Biochemist: The target is molybdenum cofactor biosynthesis protein MoaD, from Bacteroidota.

Target sequence: MDRLINFGYLSIQNCCEMITVKAFGIIAEKIKTSELMIDGIPTTDTLLGYLHQQYPELRHMKFSIAVNRKQTVGNTAIPHGAEVALLPPFSGG

Starting binder: SRRRVRLLLREIERLLRKFRDREMQRIARAARRVVRKYGALPEADIPGFRRDFRRVIRRAQRVVRERGSEEAFEFLIDVWYVYNAMLAILRAQ

Predicted complex (target, then binder):
């Protein structure tokens, strides 16, 4: 295992760690599941793009994103293996 | 199933220790009552649980609206996680 393999393995290791996206309330109803496992999502903006493409109904919804149980503000990095929560809007409660 | 409800009740006790605010404690105690009620039924009643727990969620959302604090938002996330955990328990029955 030489230096070239280690460099390539760092790339491969990063791409194999998925994030867990948990949906709550009406969001879970719209996507027809409470949980998604997604690869290749480095930021909350990238996540929103993915969700809007896969689930067009979400484009008209405001919802909050929490990463590892912490509120996010603006575009935020999502660590590998993170748990992401999609929370319904406060007024829709 | 009863073991998983007991474990979830322990998680709610942790919320009561974690959040010292009086209204958050009232909400956590309300969540505990709903989990106990539906965990004690001989058959799962998912529609009833969702209806009753929605009132708990709305109260937690109101705390976030009124306080606007990071603590209030963290509490709301934890309440949503209790909701999803109980749904998973009920669906496994």
């Amino acid at each position: 295992m030489d230096r070239l393999i280690n460099f390539g393995y760092l790339s491969i290791q990063n791409c194999c760690e998925m994030i867990t996206v948990k949906a709550f309330g009406i969001i879970a109803e719209k996507i027809k599941t409470s949980e998604l496992m997604i690869d290749g999502i480095p930021t909350t903006d990238t996540l929103l793009g993915y969700l809007h493409q896969q689930y067009p109904e979400l484009r008209h919804m405001k919802f909050s994103i929490a990463v590892n149980r912490k509120q996010t503000v603006g575009n935020t990095a999502i660590p590998h293996g993170a748990e992401v929560a999609l929370l319904p809007p406060f007024s829709g409660g | 199933s009863r073991r998983r409800v007991r474990l979830l009740l322990r998680e709610i006790e942790r919320l009561l220790r974690k959040f010292r605010d009086r209204e958050m404690q009232r909400i956590a105690r309300a969540a505990r009552r709903v989990v106990r009620k539906y965990g004690a039924l001989p058959e799962a009643d998912i529609p009833g649980f969702r209806r009753d727990f929605r009132r708990v969620i709305r109260r937690a959302q109101r705390v976030v609206r009124e306080r606007g604090s990071e603590e209030a938002f963290e509490f709301l996330i934890d309440v949503w996680y209790v909701y999803n955990a109980m749904l998973a328990i009920l669906r496994a029955q």

Structural biologist: Every structure and binding effect we discuss is predicted by computation, not measured.

Biochemist: What does Trp80Tyr do in the binder's fourth helix?

Structural biologist: Predicted binding is weaker. Tryptophan rests against the target's Phe24, Gly25, Leu87 and Pro88. Tyrosine misses Gly25, suggesting that the smaller ring covers this patch less well.

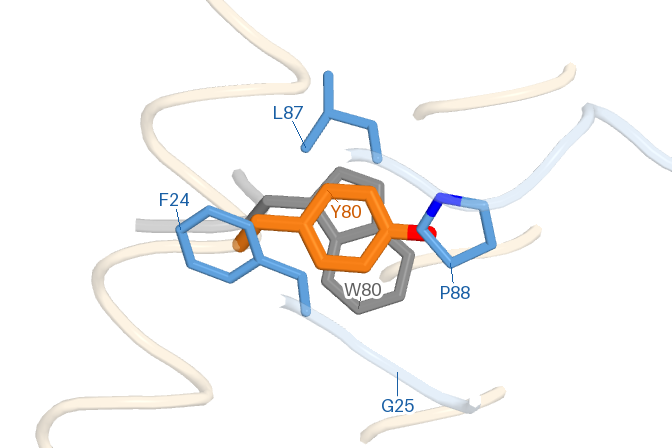
Trp80Tyr, with the old side chain gray, the new one orange, and target Phe24, Gly25, Leu87 and Pro88 blue. Dashes in these pictures mark polar contacts in a single prediction; only those that persist from model to model count as bonds in the text.

Biochemist: And Phe73Asp, in the same helix?

Structural biologist: It is computed to be strongly unfavorable. Phenylalanine lies against target Gln71 and Leu87, where a short, charged group probably fits poorly. The variant cannot be placed reliably, so its contacts are unknown.

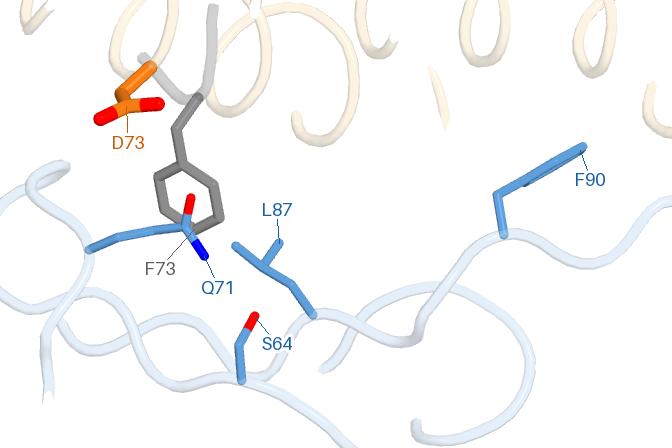
Phe73Asp with target Gln71, Leu87 and Phe90.

Biochemist: What about Glu74Ser next door?

Structural biologist: Predicted binding is stronger. Glutamate has no consistent partner, whereas serine hydrogen-bonds to target Arg69 through both backbone and side chain, perhaps because its small size allows a closer approach. This becomes the running best.

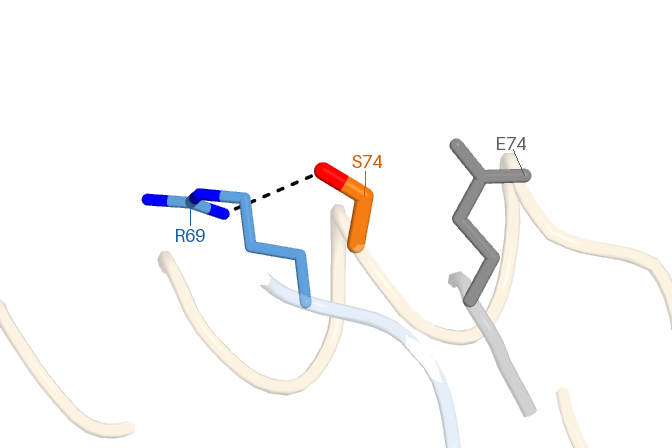
Glu74Ser with target Arg69.

Biochemist: How does Gln61Leu fare, in the third helix?

Structural biologist: It is computed to be unfavorable. Glutamine leans on Phe90 in a target loop, while leucine, although more hydrophobic, finds no lasting contact.

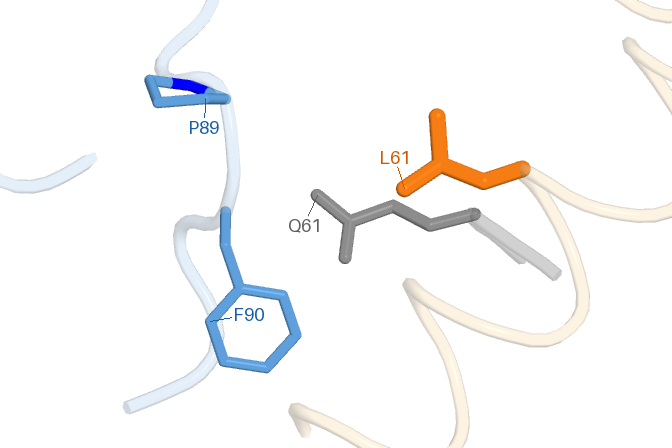
Gln61Leu with target Pro89 and Phe90.

Biochemist: And Gln61Glu?

Structural biologist: This mutation is computed to be favorable and is kept. Glutamate preserves the contact with target Phe90 and adds a hydrogen bond to the Ser91 backbone. It resembles glutamine in shape, but its carboxylate is probably the better acceptor.

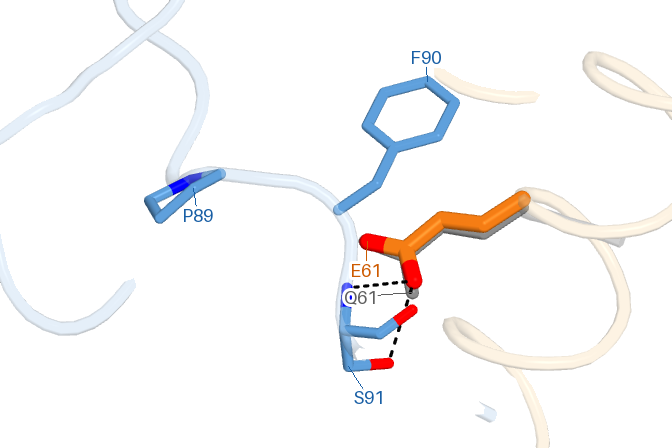
Gln61Glu with target Pro89, Phe90 and Ser91.

Biochemist: What happens with Trp80Tyr and Tyr81Lys together?

Structural biologist: Predicted binding is much weaker. Position 80 again loses target Gly25. Binder Tyr81 touches target Lys22 and Phe24 and hydrogen-bonds to Glu83. Lysine keeps Phe24 and pairs with Glu83, but sits near Lys22 and Arg69, which may repel it. Binder Arg91 also loses its salt bridge to target Glu29.

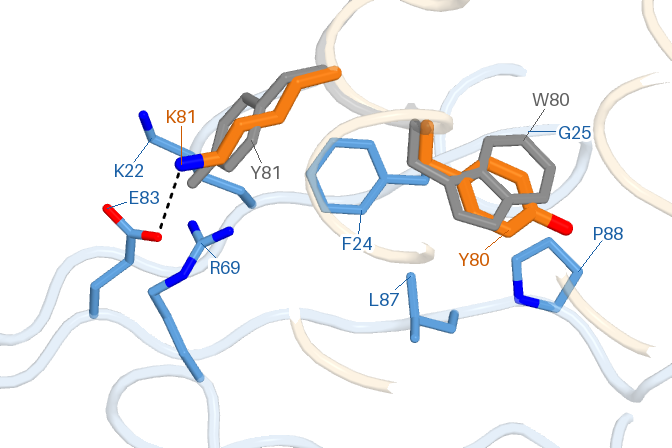
Trp80Tyr and Tyr81Lys with target Lys22, Phe24, Gly25, Arg69 and Glu83.

Biochemist: What about Arg50Lys, in the third helix?

Structural biologist: Predicted binding is essentially unchanged. Either positive side chain forms a salt bridge with Glu29 on a target helix. The running best keeps arginine.

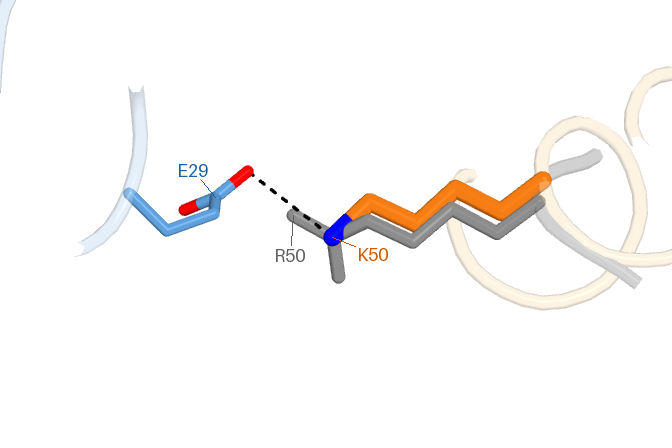
Arg50Lys with target Glu29.

Biochemist: And Tyr81Glu with Asn84Glu, in the fourth helix?

Structural biologist: The pair is computed to be favorable and joins the running best. Glu81 gives up tyrosine's hydrogen bond to target Glu83 but forms salt bridges with Lys22 and Arg69, which plausibly outweigh having Glu83's negative charge nearby. Position 84 shifts its hydrogen bond from the target's Ala23 backbone to that of Gly25, and reaches Ser34. Both positions still touch Phe24, while binder Leu76 gains target Leu87 and binder Ile77 gains Phe24. Neither mutation can take the credit alone.

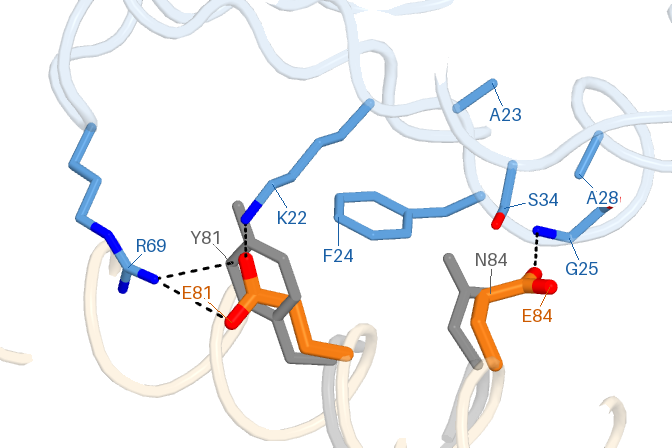
Tyr81Glu and Asn84Glu with target Lys22, Phe24, Gly25, Ser34 and Arg69.

Biochemist: What does Ile77Phe do in that helix?

Structural biologist: Predicted binding is far weaker. Isoleucine nestles among target Phe24, Arg69 and Leu87, and phenylalanine trades Leu87 for Ala85. Binder Ser74 loses its hydrogen bonds to Arg69, and binder Glu70 leaves target Lys70, so the bulky ring may be displacing its neighbors.

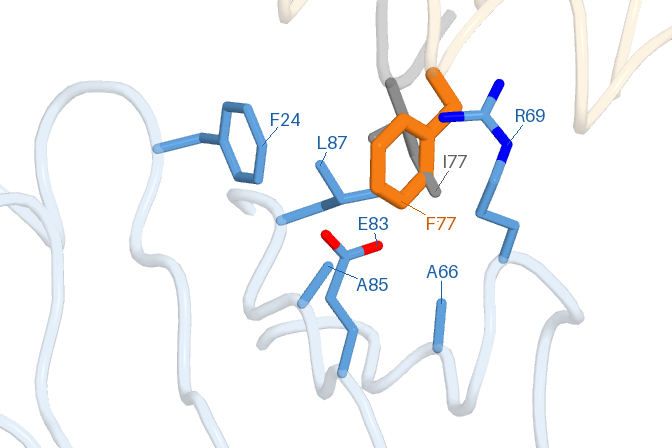
Ile77Phe with target Phe24, Arg69, Ala85 and Leu87.

Biochemist: How about Phe73Val with Glu84Gln?

Structural biologist: Together they are computed to be highly unfavorable. In the running best, Phe73 spans target Ala66, Arg69, Gln71 and Leu87; valine reaches only Arg69. Gln84 loses target Ser34 but bonds to the backbone at both Ala23 and Gly25. Binder Glu61, Val64 and Leu76 also lose contacts. Removing the ring looks costly, though that effect is not isolated.

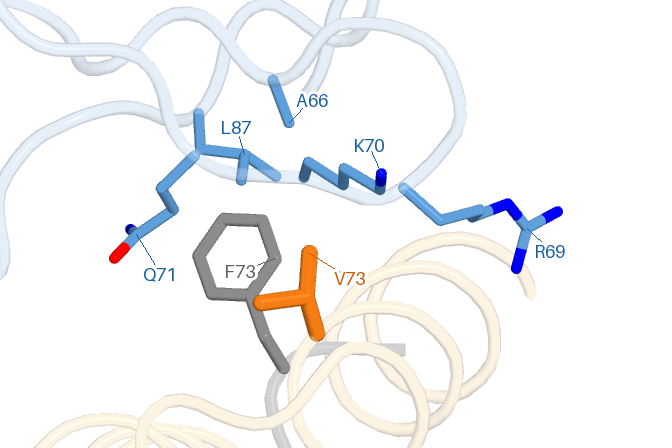
Phe73Val with target Ala66, Arg69, Gln71 and Leu87.

Biochemist: And Glu61Gln with Trp80Asn?

Structural biologist: Predicted binding is much weaker. Returning to glutamine removes the hydrogen bond to target Ser91. Asparagine keeps target Phe24 but loses Gly25 and Pro88, consistent with position 80 needing a broad ring. Binder Arg65 also parts from target Phe90. Both mutations probably contribute.

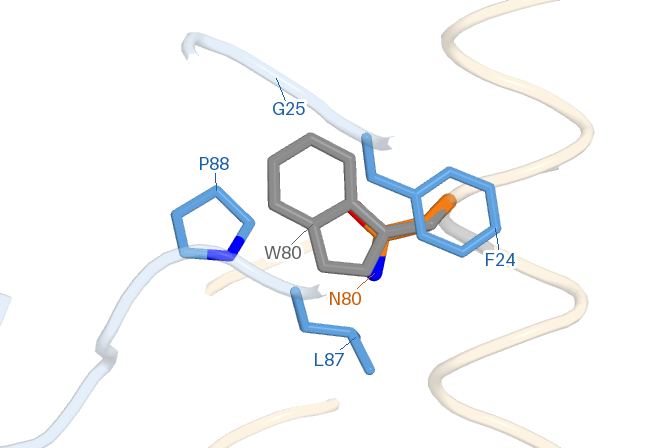
Trp80Asn with target Phe24, Gly25, Leu87 and Pro88.

Biochemist: What comes of Glu84Asp?

Structural biologist: It is computed to be unfavorable. Aspartate retains target Phe24 but loses Ser34 and the Gly25 hydrogen bond, and binder Ile77 slips off Phe24. With the charge unchanged, shorter reach is the likely cause.

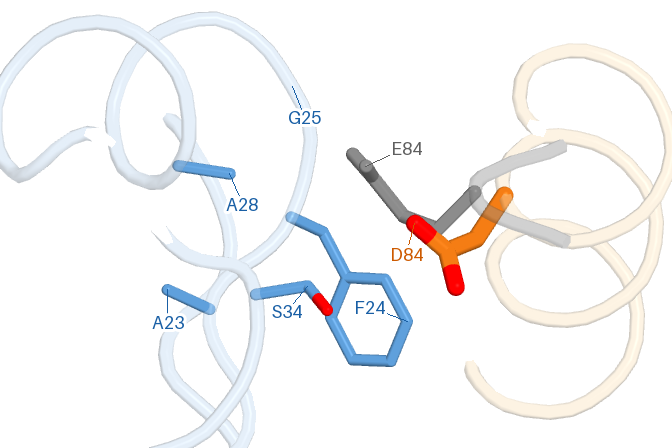
Glu84Asp with target Phe24, Gly25 and Ser34.

Biochemist: What about Arg65Val, in the third helix, with Ile77Tyr?

Structural biologist: Predicted binding is far weaker. Beforehand, Arg65 lies against target Phe90, and Ile77 against Phe24, Arg69 and Leu87. The variant has no dependable modelled arrangement, so new contacts cannot explain the result. Crowding at 77 would agree with Ile77Phe, but valine may matter too.

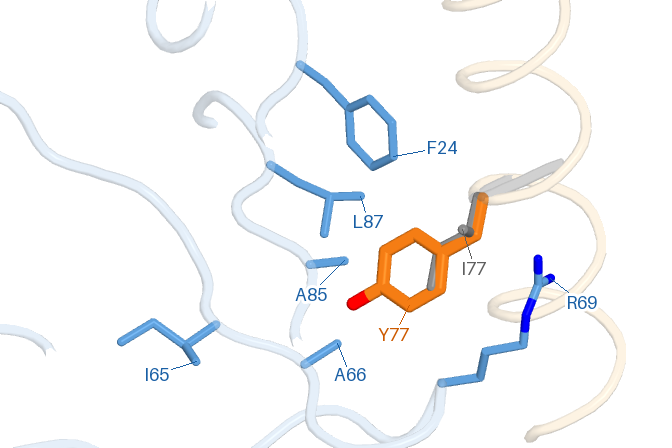
Ile77Tyr, overlaid on the earlier design's pose, with target Phe24, Arg69 and Leu87.

Biochemist: And Val64Met, also in the third helix, with Phe73Glu?

Structural biologist: This variant is computed to be unfavorable. Methionine gives up valine's contact with target Phe90 and merely grazes Gln71, while glutamate only skims the patch phenylalanine covers. Binder Leu76 loses target Leu87. A new salt bridge from binder Glu70 to target Lys70 may soften these losses.

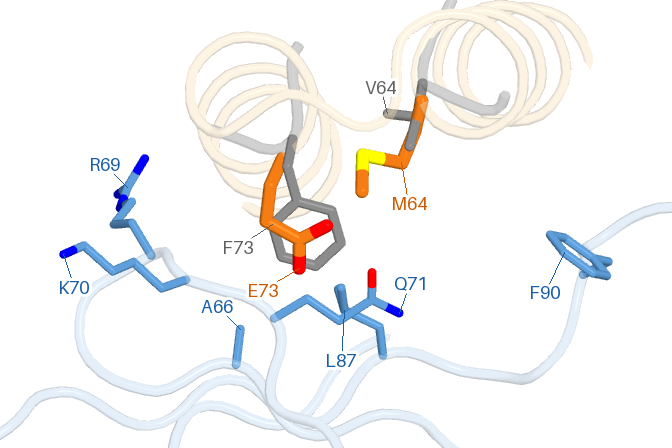
Val64Met and Phe73Glu with target Ala66, Arg69, Gln71, Leu87 and Phe90.

Biochemist: How does Arg65Lys fare?

Structural biologist: It is computed to be about neutral. Both long side chains lie against target Phe90, and an added contact between binder Ser74 and target Arg69 brings no clear benefit. Arginine stays.

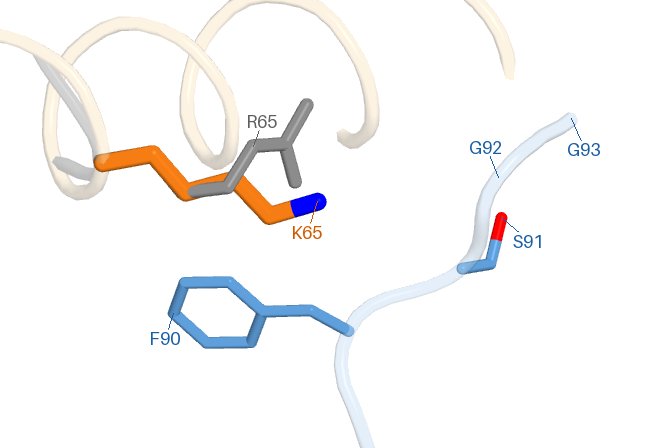
Arg65Lys with target Phe90, Ser91, Gly92 and Gly93.

Biochemist: And Arg58Lys, earlier in the third helix?

Structural biologist: Predicted binding hardly moves. Lysine settles against target Ser91, which arginine only brushes, but that contact seems to matter little. The mutation is not carried forward.

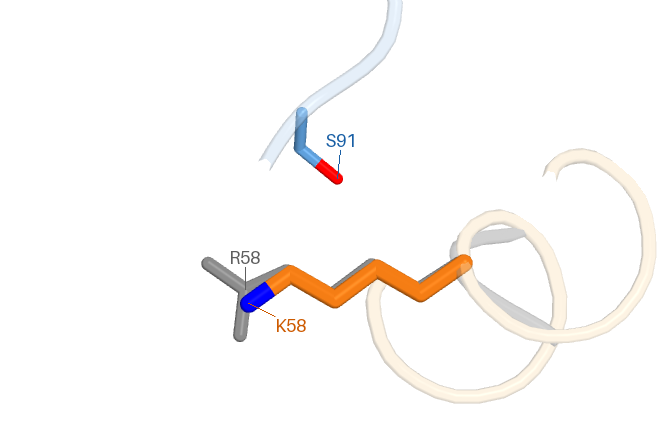
Arg58Lys with target Ser91.

Biochemist: What does Glu84Leu do?

Structural biologist: It is computed to be strongly unfavorable. Leucine still touches target Phe24 and Ser34, but its side chain cannot hydrogen-bond to Gly25. Binder Leu76 and Ile77 also lose target Leu87 and Phe24, respectively. A polar tip here apparently helps seat the helix.

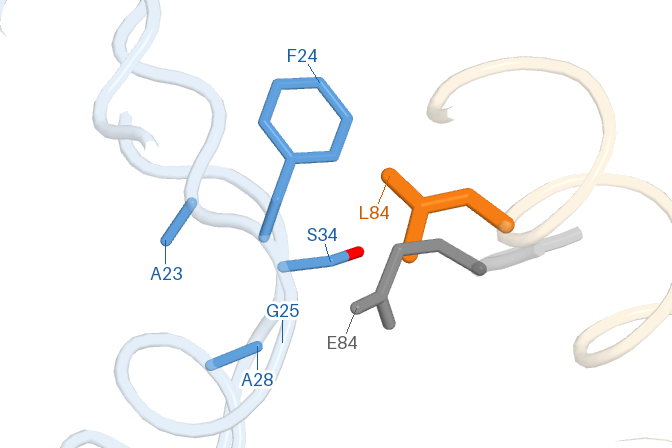
Glu84Leu with target Phe24, Gly25 and Ser34.

Biochemist: Which variant is best overall?

Structural biologist: The one carrying Gln61Glu, Glu74Ser, Tyr81Glu and Asn84Glu. Its predicted binding is far stronger than the starting binder's, and its interface is modelled with confidence.

Its sequence: SRRRVRLLLREIERLLRKFRDREMQRIARAARRVVRKYGALPEADIPGFRRDFRRVIRRAERVVRERGSEEAFSFLIDVWEVYEAMLAILRAQ

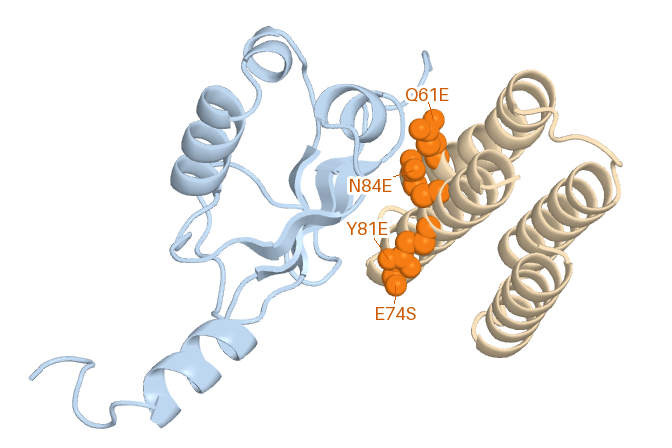
The final complex, with the target pale blue, the binder pale orange and side chains that differ from the start as orange spheres.

Biochemist: So what does this target want from a binder?

Structural biologist: The predictions favor a hydrophobic face on the binder's fourth helix, with Phe73, Leu76, Ile77 and Trp80 covering the target surface around Phe24 and Leu87. That means large rings at 73 and 80 and a compact, branched side chain at 77.

Around this core, they favor a small hydrogen-bonding Ser74 and acidic Asp78 and Glu81 facing target Arg69, with Glu81 also meeting Lys22. Long, polar glutamates at 61 and 84 reach the target backbone at Ser91 and Gly25. Binder Val64 and Arg65 support target Phe90, while binder Arg50 and Arg91 pair with target Glu29. Lysine does about as well as arginine at 50, 58 and 65.

They disfavor smaller or acidic residues at 73, aromatic rings at 77, smaller side chains at 80, leucine at 61 or 84, and aspartate at 84. Positive charge at 81 also looks unsuitable, though that evidence comes only from a paired mutation.